The target was the [ribosomal protein bS18]-alanine N-acetyltransferase of Gammaproteobacteria: MTLTPHPSPSRVTTATGLELTFRPLASADIEVVMALEKQVQSHPWRRSSYDDCLTGRHHCWLAEHRGQLVGFVVVTWAAGDAELLNIAVAPNRQRQGVGQALLDLMLAQVKPFASMVFLEVRVSNHSAIAFYEREQFFELGQRPNYYPTARGREDALILARQL

The starting design was an 82-residue minibinder: GLSDAEVEALLRKYGLGDVLAFYERIDDPEFKRFVKSLMNFWARELLYYRDDPEALQFIRNIKNRLLPLLKRRYEALLRARQ

Structure prediction before any mutation:
């Protein structure tokens, strides 16, 4: 056994009635995960970034509804802190509680190993910032020119939450 | 990473010694670990931005907004334990 608990497949029902099943990423899933991310992110990860999820350096869980991928979350932890590296929800499932369910799963998985989780988010991503603030994240800092844009770069907010 | 002594030295050097003073008074283990994580994060930021006075001031401004909230949260935690 690793130091990370092996989650059994988890089932939850969101407040809107959507049933979700969670499972770890496998290599066969990377293409469908990348396709989902491309639909919702302006600068999606390259395939090689997901390879860290296969080596155990990063941890990725998928959310599925009736066998269809509806979202995913990627997290890492070291030295008592966790970092939320990526989270995405399919466009047709947004605002149905999938993001909150993925966040709750991630928080439960990292709590034995971390006291704080932090993340970086584009300053222009107002809906994600509002979501994180409702989920008890607070501003911890900024990184200038962190994210690429079509014509240059933009700042990141650093948000954090107590575990 | 940074040792505890290095974290403390950076916090004192760059105007965050009040966070360290608060941390030393915390006796709830879970909350103390959380504040330690914040101190470790700020120490890394202070080290990275050590030659940038505007960035250092930005870090201090964030700390000045958060520290009173942390103190109120800790006091509420202590009341709930009683």
């Amino acid at each position: 056994m690793t130091l990370t608990p092996h989650p059994s497949p988890s089932r939850v029902t969101t407040a809107t009635g959507l049933e979700l099943t969670f499972r770890p990423l496998a290599s066969a899933d990377i293409e469908v995960v990348m396709a989902l991310e491309k639909q919702v992110q302006s600068h999606p990860w390259r395939r090689s970034s997901y390879d860290d999820c296969l080596t155990g350096r990063h941890h990725c869980w998928l959310a599925e509804h009736r066998g269809q991928l509806v979202g995913f979350v990627v997290v890492t932890w070291a030295a008592g802190d966790a970092e939320l590296l990526n989270i995405a929800v399919a466009p047709n499932r947004q605002r149905q509680g999938v993001g909150q369910a993925l966040l709750d799963l991630m928080l439960a998985q990292v709590k034995p190993f971390a006291s704080m989780v932090f993340l970086e988010v584009r300053v222009s991503n107002h809906s994600a910032i509002a979501f994180y603030e409702r989920e008890q994240f607070f501003e911890l800092g900024q990184r200038p020119n962190y994210y690429p844009t079509a014509r240059g770069r933009e700042d990141a907010l650093i948000l954090a939450r107590q575990l | 990473g940074l040792s505890d002594a290095e974290v403390e030295a950076l916090l004192r050097k760059y105007g965050l010694g009040d966070v360290l003073a608060f941390y030393e008074r915390i006796d709830d283990p879970e909350f103390k670990r959380f504040v330690k994580s914040l101190m470790n994060f700020w120490a890394r930021e202070l080290l990275y931005y050590r030659d940038d006075p505007e960035a250092l001031q930005f870090i201090r401004n964030i700390k000045n907004r958060l520290l009173p909230l942390l103190k109120r949260r800790y006091e509420a935690l202590l009341r709930a334990r009683q």

The site lay mostly on the target's β-strands, where Met116, Phe138, Leu140 and Ile158 formed a hydrophobic patch bordered by the charged Asp81, Lys111, Glu139 and Arg143. The binder covered it with helices 3 and 4. All structures and binding outcomes described here were computed rather than measured. Each trial modified the current lead, initially the starting design.

In trial 1, Arg44Pro was predicted to make a poorer binder than the current lead. Arg44, on binder helix 3, had formed a salt bridge with target Asp81, and the variant could not be placed reliably on the target. Proline lacks the backbone NH that a helix needs for hydrogen bonding, so it probably distorted the main binding helix.

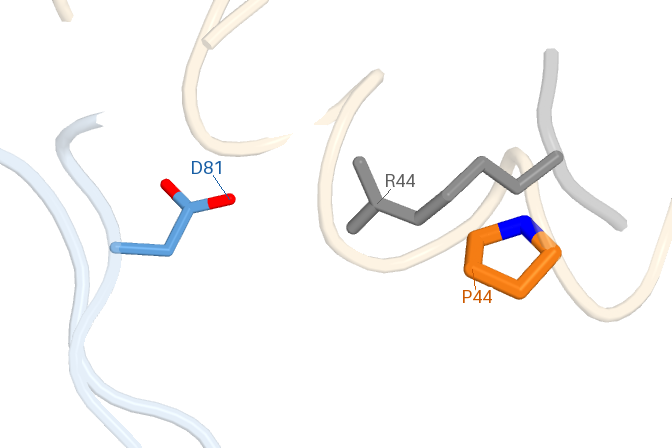
Arg44Pro is overlaid on the earlier design's pose, with the old side chain in gray, the new one in orange and target Asp81 in blue. The close-ups each come from a single predicted structure, whose polar contacts are dashed; only those that persist from model to model count as bonds in the text.

Trial 2 made a different substitution there, Arg44His, and predicted binding stayed about the same. Histidine lost the salt bridge to target Asp81 and found no lasting contact in its place. The bridge therefore seemed dispensable, which pointed to the backbone as the source of proline's cost. The current lead kept Arg44.

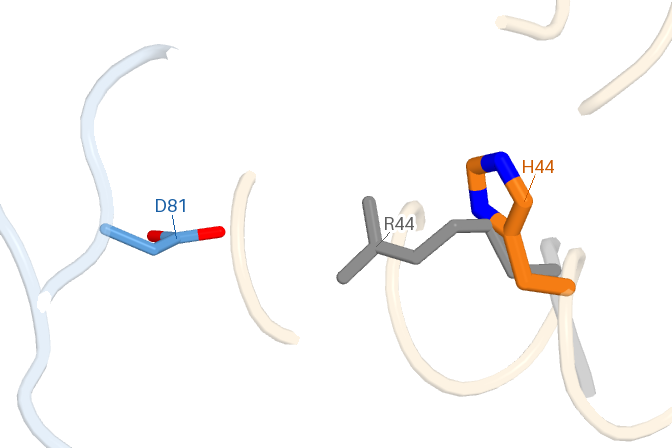
Arg44His is shown with target Asp81.

With Phe41Ile in trial 3, the expected strength of binding fell. Phe41 had reached from binder helix 3 to target Leu140 and Ile158, and without it no dependable binding mode emerged. Isoleucine is also hydrophobic, but it is shorter and branches near the backbone, so it probably could not fill the space occupied by the ring.

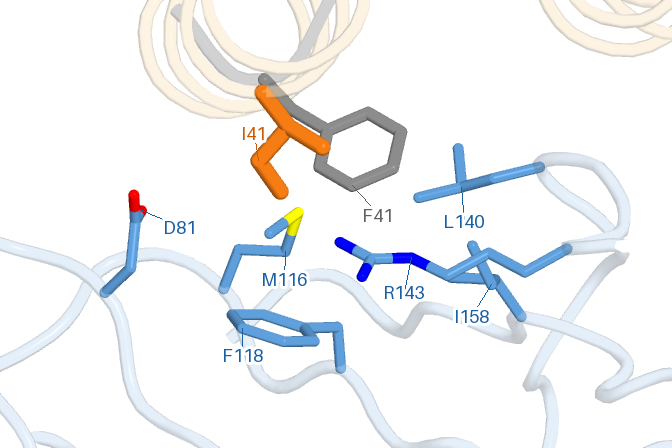
Phe41Ile is shown among target residues including Met116, Leu140 and Ile158.

Trial 4 compared Phe41Val+Ile62Leu with the current lead, and the computed outcome was negative. Binder Phe41 had rested on target Leu140 and Ile158, and Ile62, on helix 4, on target Leu140 and Gly141. The variant's position on the target was uncertain. Losing the ring was a plausible cause given trial 3, but the effect of Ile62Leu could not be separated.

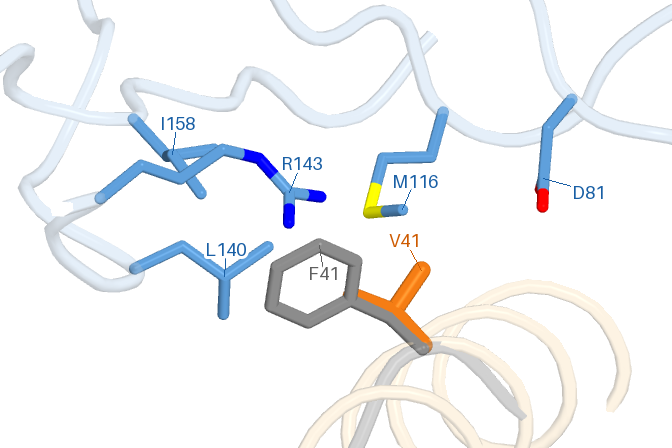
Phe41Val is overlaid on the earlier design's pose near target Met116, Leu140 and Ile158.

Ala9Arg+Gly17Asp, in trial 5, was predicted to leave binding essentially unchanged. These positions, on binder helices 1 and 2, made no persistent contact with the target before or after. The added charges apparently lay too far from the interface to matter, and neither was kept.

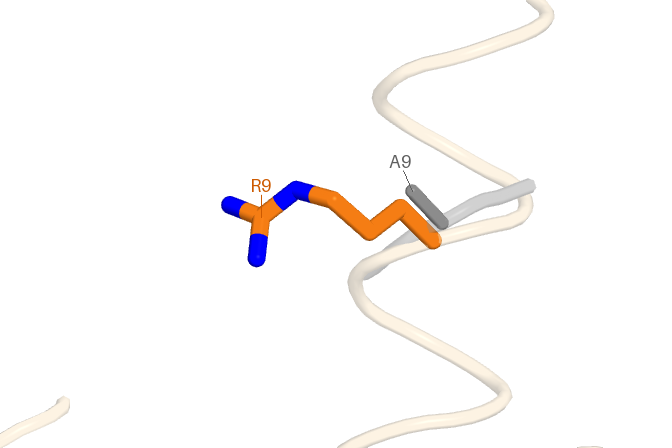
Ala9Arg is shown with no target residue close enough to draw.

Trial 6 introduced Tyr49Phe, with no appreciable change in modelled binding. Tyr49, on binder helix 3, had only grazed target Arg143, and phenylalanine held no regular contact. The hydroxyl appeared to contribute little at this edge of the site, and the current lead stood.

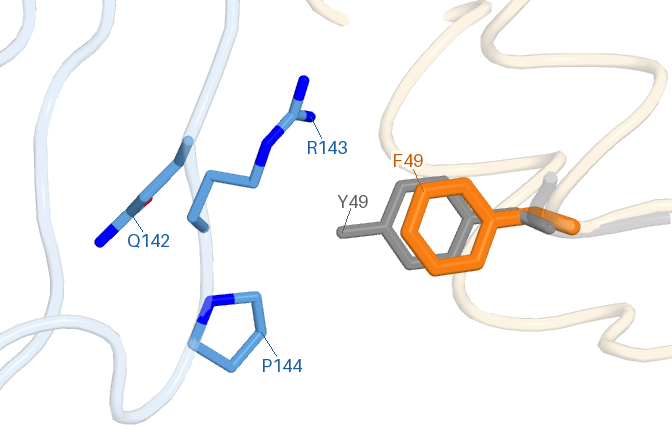
Tyr49Phe is shown beside target Gln142, Arg143 and Pro144.

For Phe34Leu in trial 7, predicted binding weakened. Phe34, on binder helix 3, had nestled against target Met116, Phe138 and Gln162, whereas the leucine variant gave no convincing complex. A flat aromatic ring suits methionine and phenylalanine neighbours, and leucine's smaller surface was probably an inadequate replacement.

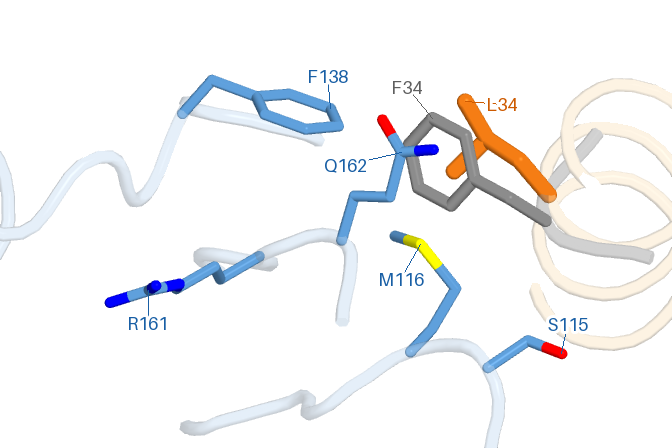
Phe34Leu is shown with target Met116, Phe138, Gln162 and their neighbours.

In trial 8, the computed comparison went against Arg65Asn+Leu66Lys. On binder helix 4, Arg65 had formed a salt bridge with target Glu139, and Leu66 had leaned on target Phe138. The variant's own contacts were too uncertain to read. Asparagine removed the charge facing the glutamate, while lysine put a charge at a hydrophobic contact, and either could have been responsible.

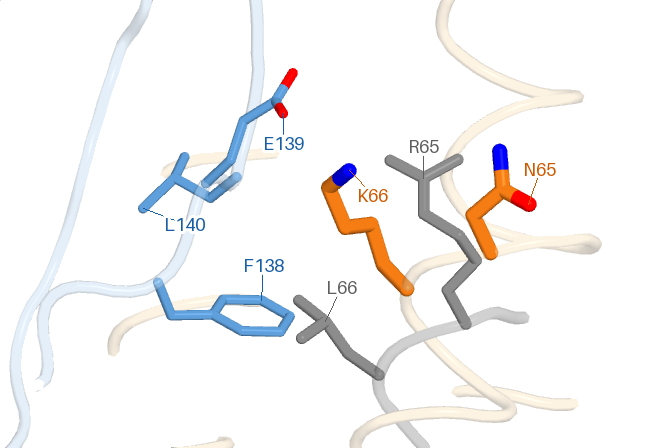
Arg65Asn+Leu66Lys is shown with target Phe138, Glu139 and Leu140.

Phe34Thr, in trial 9, was predicted to bind less well than the current lead. With the binder's ring no longer available to target Met116, Phe138 and Gln162, no well-defined arrangement was found. Threonine is smaller and more polar than leucine, so the result reinforced the inference that this position needed a broad nonpolar surface.

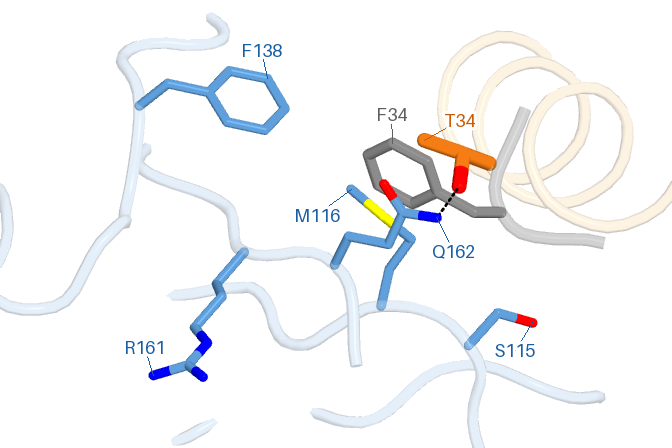
Phe34Thr is shown near target Met116, Phe138 and Gln162.

Trial 10 combined Phe34Arg+Phe41Val, and modelled binding declined. Helix 3 lost the rings that had covered target Met116, Phe138, Leu140 and Ile158, and the binder could not be docked with confidence. Charged arginine and small valine both seemed ill suited to that patch, although their separate costs were unknown. The starting design remained the current lead.

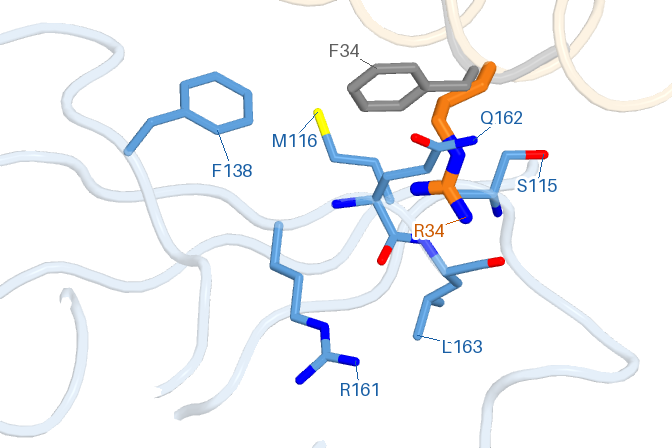
Phe34Arg is overlaid on the earlier design's pose near target Met116, Phe138, Arg161 and Gln162.

With Phe58Arg in trial 11, the predicted strength of binding grew greatly. Phe58, on binder helix 4, had lain against target Gly141 and Gln142, and arginine kept only the Gln142 contact. Elsewhere, binder Trp42 gained a hydrogen bond to the backbone of target Leu140. A flexible, polar side chain may have suited this polar margin and let Trp42 settle against the strand, though arginine's own contacts did not explain so large a gain. The variant became the current lead.

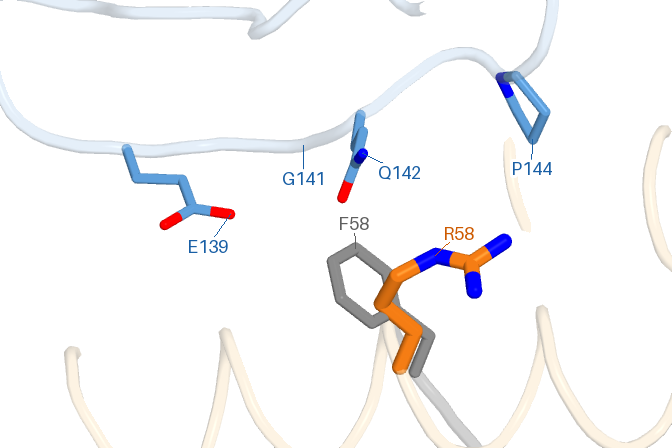
Phe58Arg is shown with target Glu139, Gly141, Gln142 and Pro144.

Trial 12 set Leu66Phe against this new lead, and the computed outcome was strongly negative. Binder Leu66 had packed against target Phe138, but phenylalanine maintained no contact with the target. The larger, stiffer side chain probably did not fit between helix 4 and the target surface, despite having an aromatic partner nearby. The substitution was dropped.

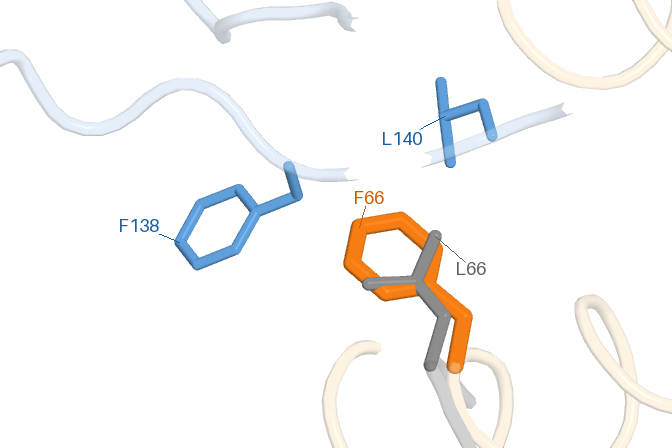
Leu66Phe is shown with target Phe138 and Leu140.

In trial 13, Phe34Tyr was predicted to give a poorer binder. Tyrosine preserved the contacts with target Met116, Phe138 and Gln162 and added Ser115, so the contacts alone did not account for the decline. One possibility was that its hydroxyl became partly buried without a hydrogen bond to repay the loss of water. The current lead kept Phe34.

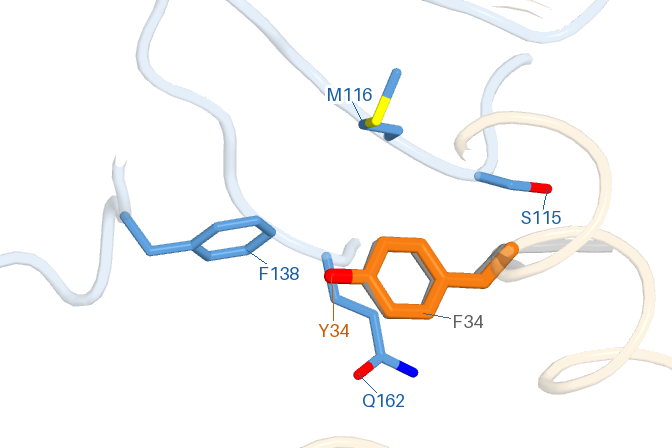
Phe34Tyr is shown with target Ser115, Met116, Phe138 and Gln162.

Trial 14 made the substitution Leu38Ile, and predicted binding improved. Leu38, on binder helix 3, had touched target Met116, Phe138 and Leu140, while isoleucine touched only Phe138 and Leu140. The two side chains are the same size, so the gain may have come from a branching pattern that fitted the patch more comfortably, something the contacts did not establish. Ile38 joined Arg58 in the current lead.

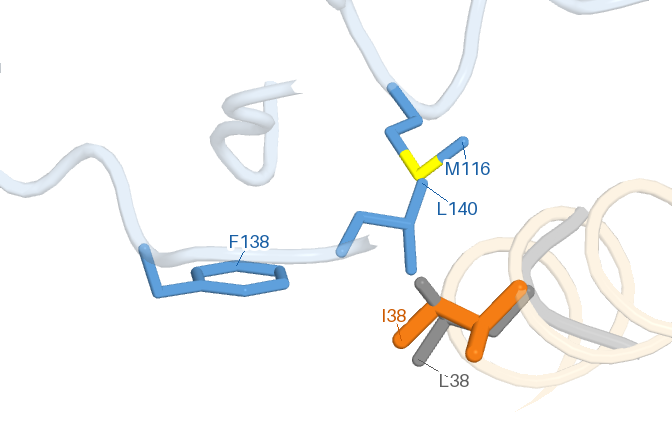
Leu38Ile is shown with target Met116, Phe138 and Leu140.

For Glu45Asp+Leu66Val in trial 15, expected binding strengthened. Both binder side chains became shorter yet kept their partners: Asp45 on helix 3 formed the salt bridge with target Arg143, and Val66 on helix 4 met target Phe138. Binder Phe34 gained contact with target Arg161, as did binder Leu69 with target Phe138, while binder Arg73 lost its hydrogen bond to target Gln162. The shorter side chains may have let the helices seat more closely, but neither substitution was tested alone. Both were carried forward.

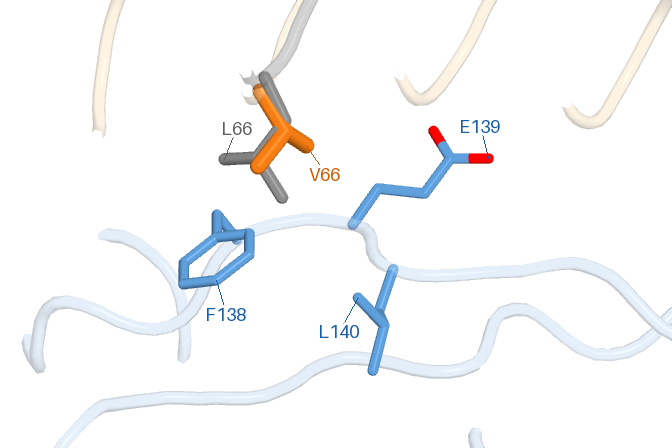
Leu66Val is shown with target Phe138, Glu139 and Leu140.

The best design overall carried Leu38Ile+Glu45Asp+Phe58Arg+Leu66Val, had a confidently modelled interface and was predicted to bind far better than the start. Its sequence was: GLSDAEVEALLRKYGLGDVLAFYERIDDPEFKRFVKSIMNFWARDLLYYRDDPEALQRIRNIKNRVLPLLKRRYEALLRARQ

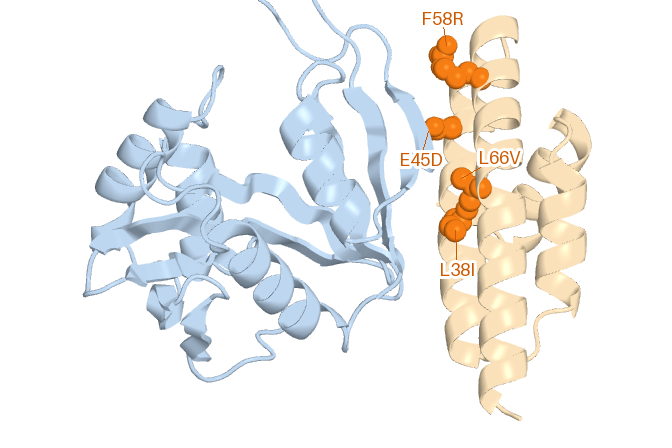
The final complex is shown with the target in pale blue, the binder in pale orange and the side chains that differ from the start as orange spheres.

The predictions favored a binder that covered the target's hydrophobic patch with closely fitting side chains. Phenylalanine was preferred at binder position 34, against target Met116 and Phe138, and at 41, against target Leu140 and Ile158. Compact aliphatic residues served around them: isoleucine at 38 and, in combination with Asp45, valine at 66, with Ile62 and Leu69 completing the packing. At position 58, beside target Gln142, arginine was much preferred to phenylalanine and came with a hydrogen bond from binder Trp42 to the target backbone.

Around that core, the favored design paired binder Glu30, Asp45 and Arg65 with target Lys111, Arg143 and Glu139, and binder Ser37 with target Asp81, though none of these links was tested in isolation. The substitutions at binder positions 9, 17 and 49, and histidine at 44, made little difference. The predictions argued against proline within helix 3, removing the ring at 34 or 41, adding a hydroxyl to the ring at 34, and placing a bulky aromatic, or possibly a charge, at 66.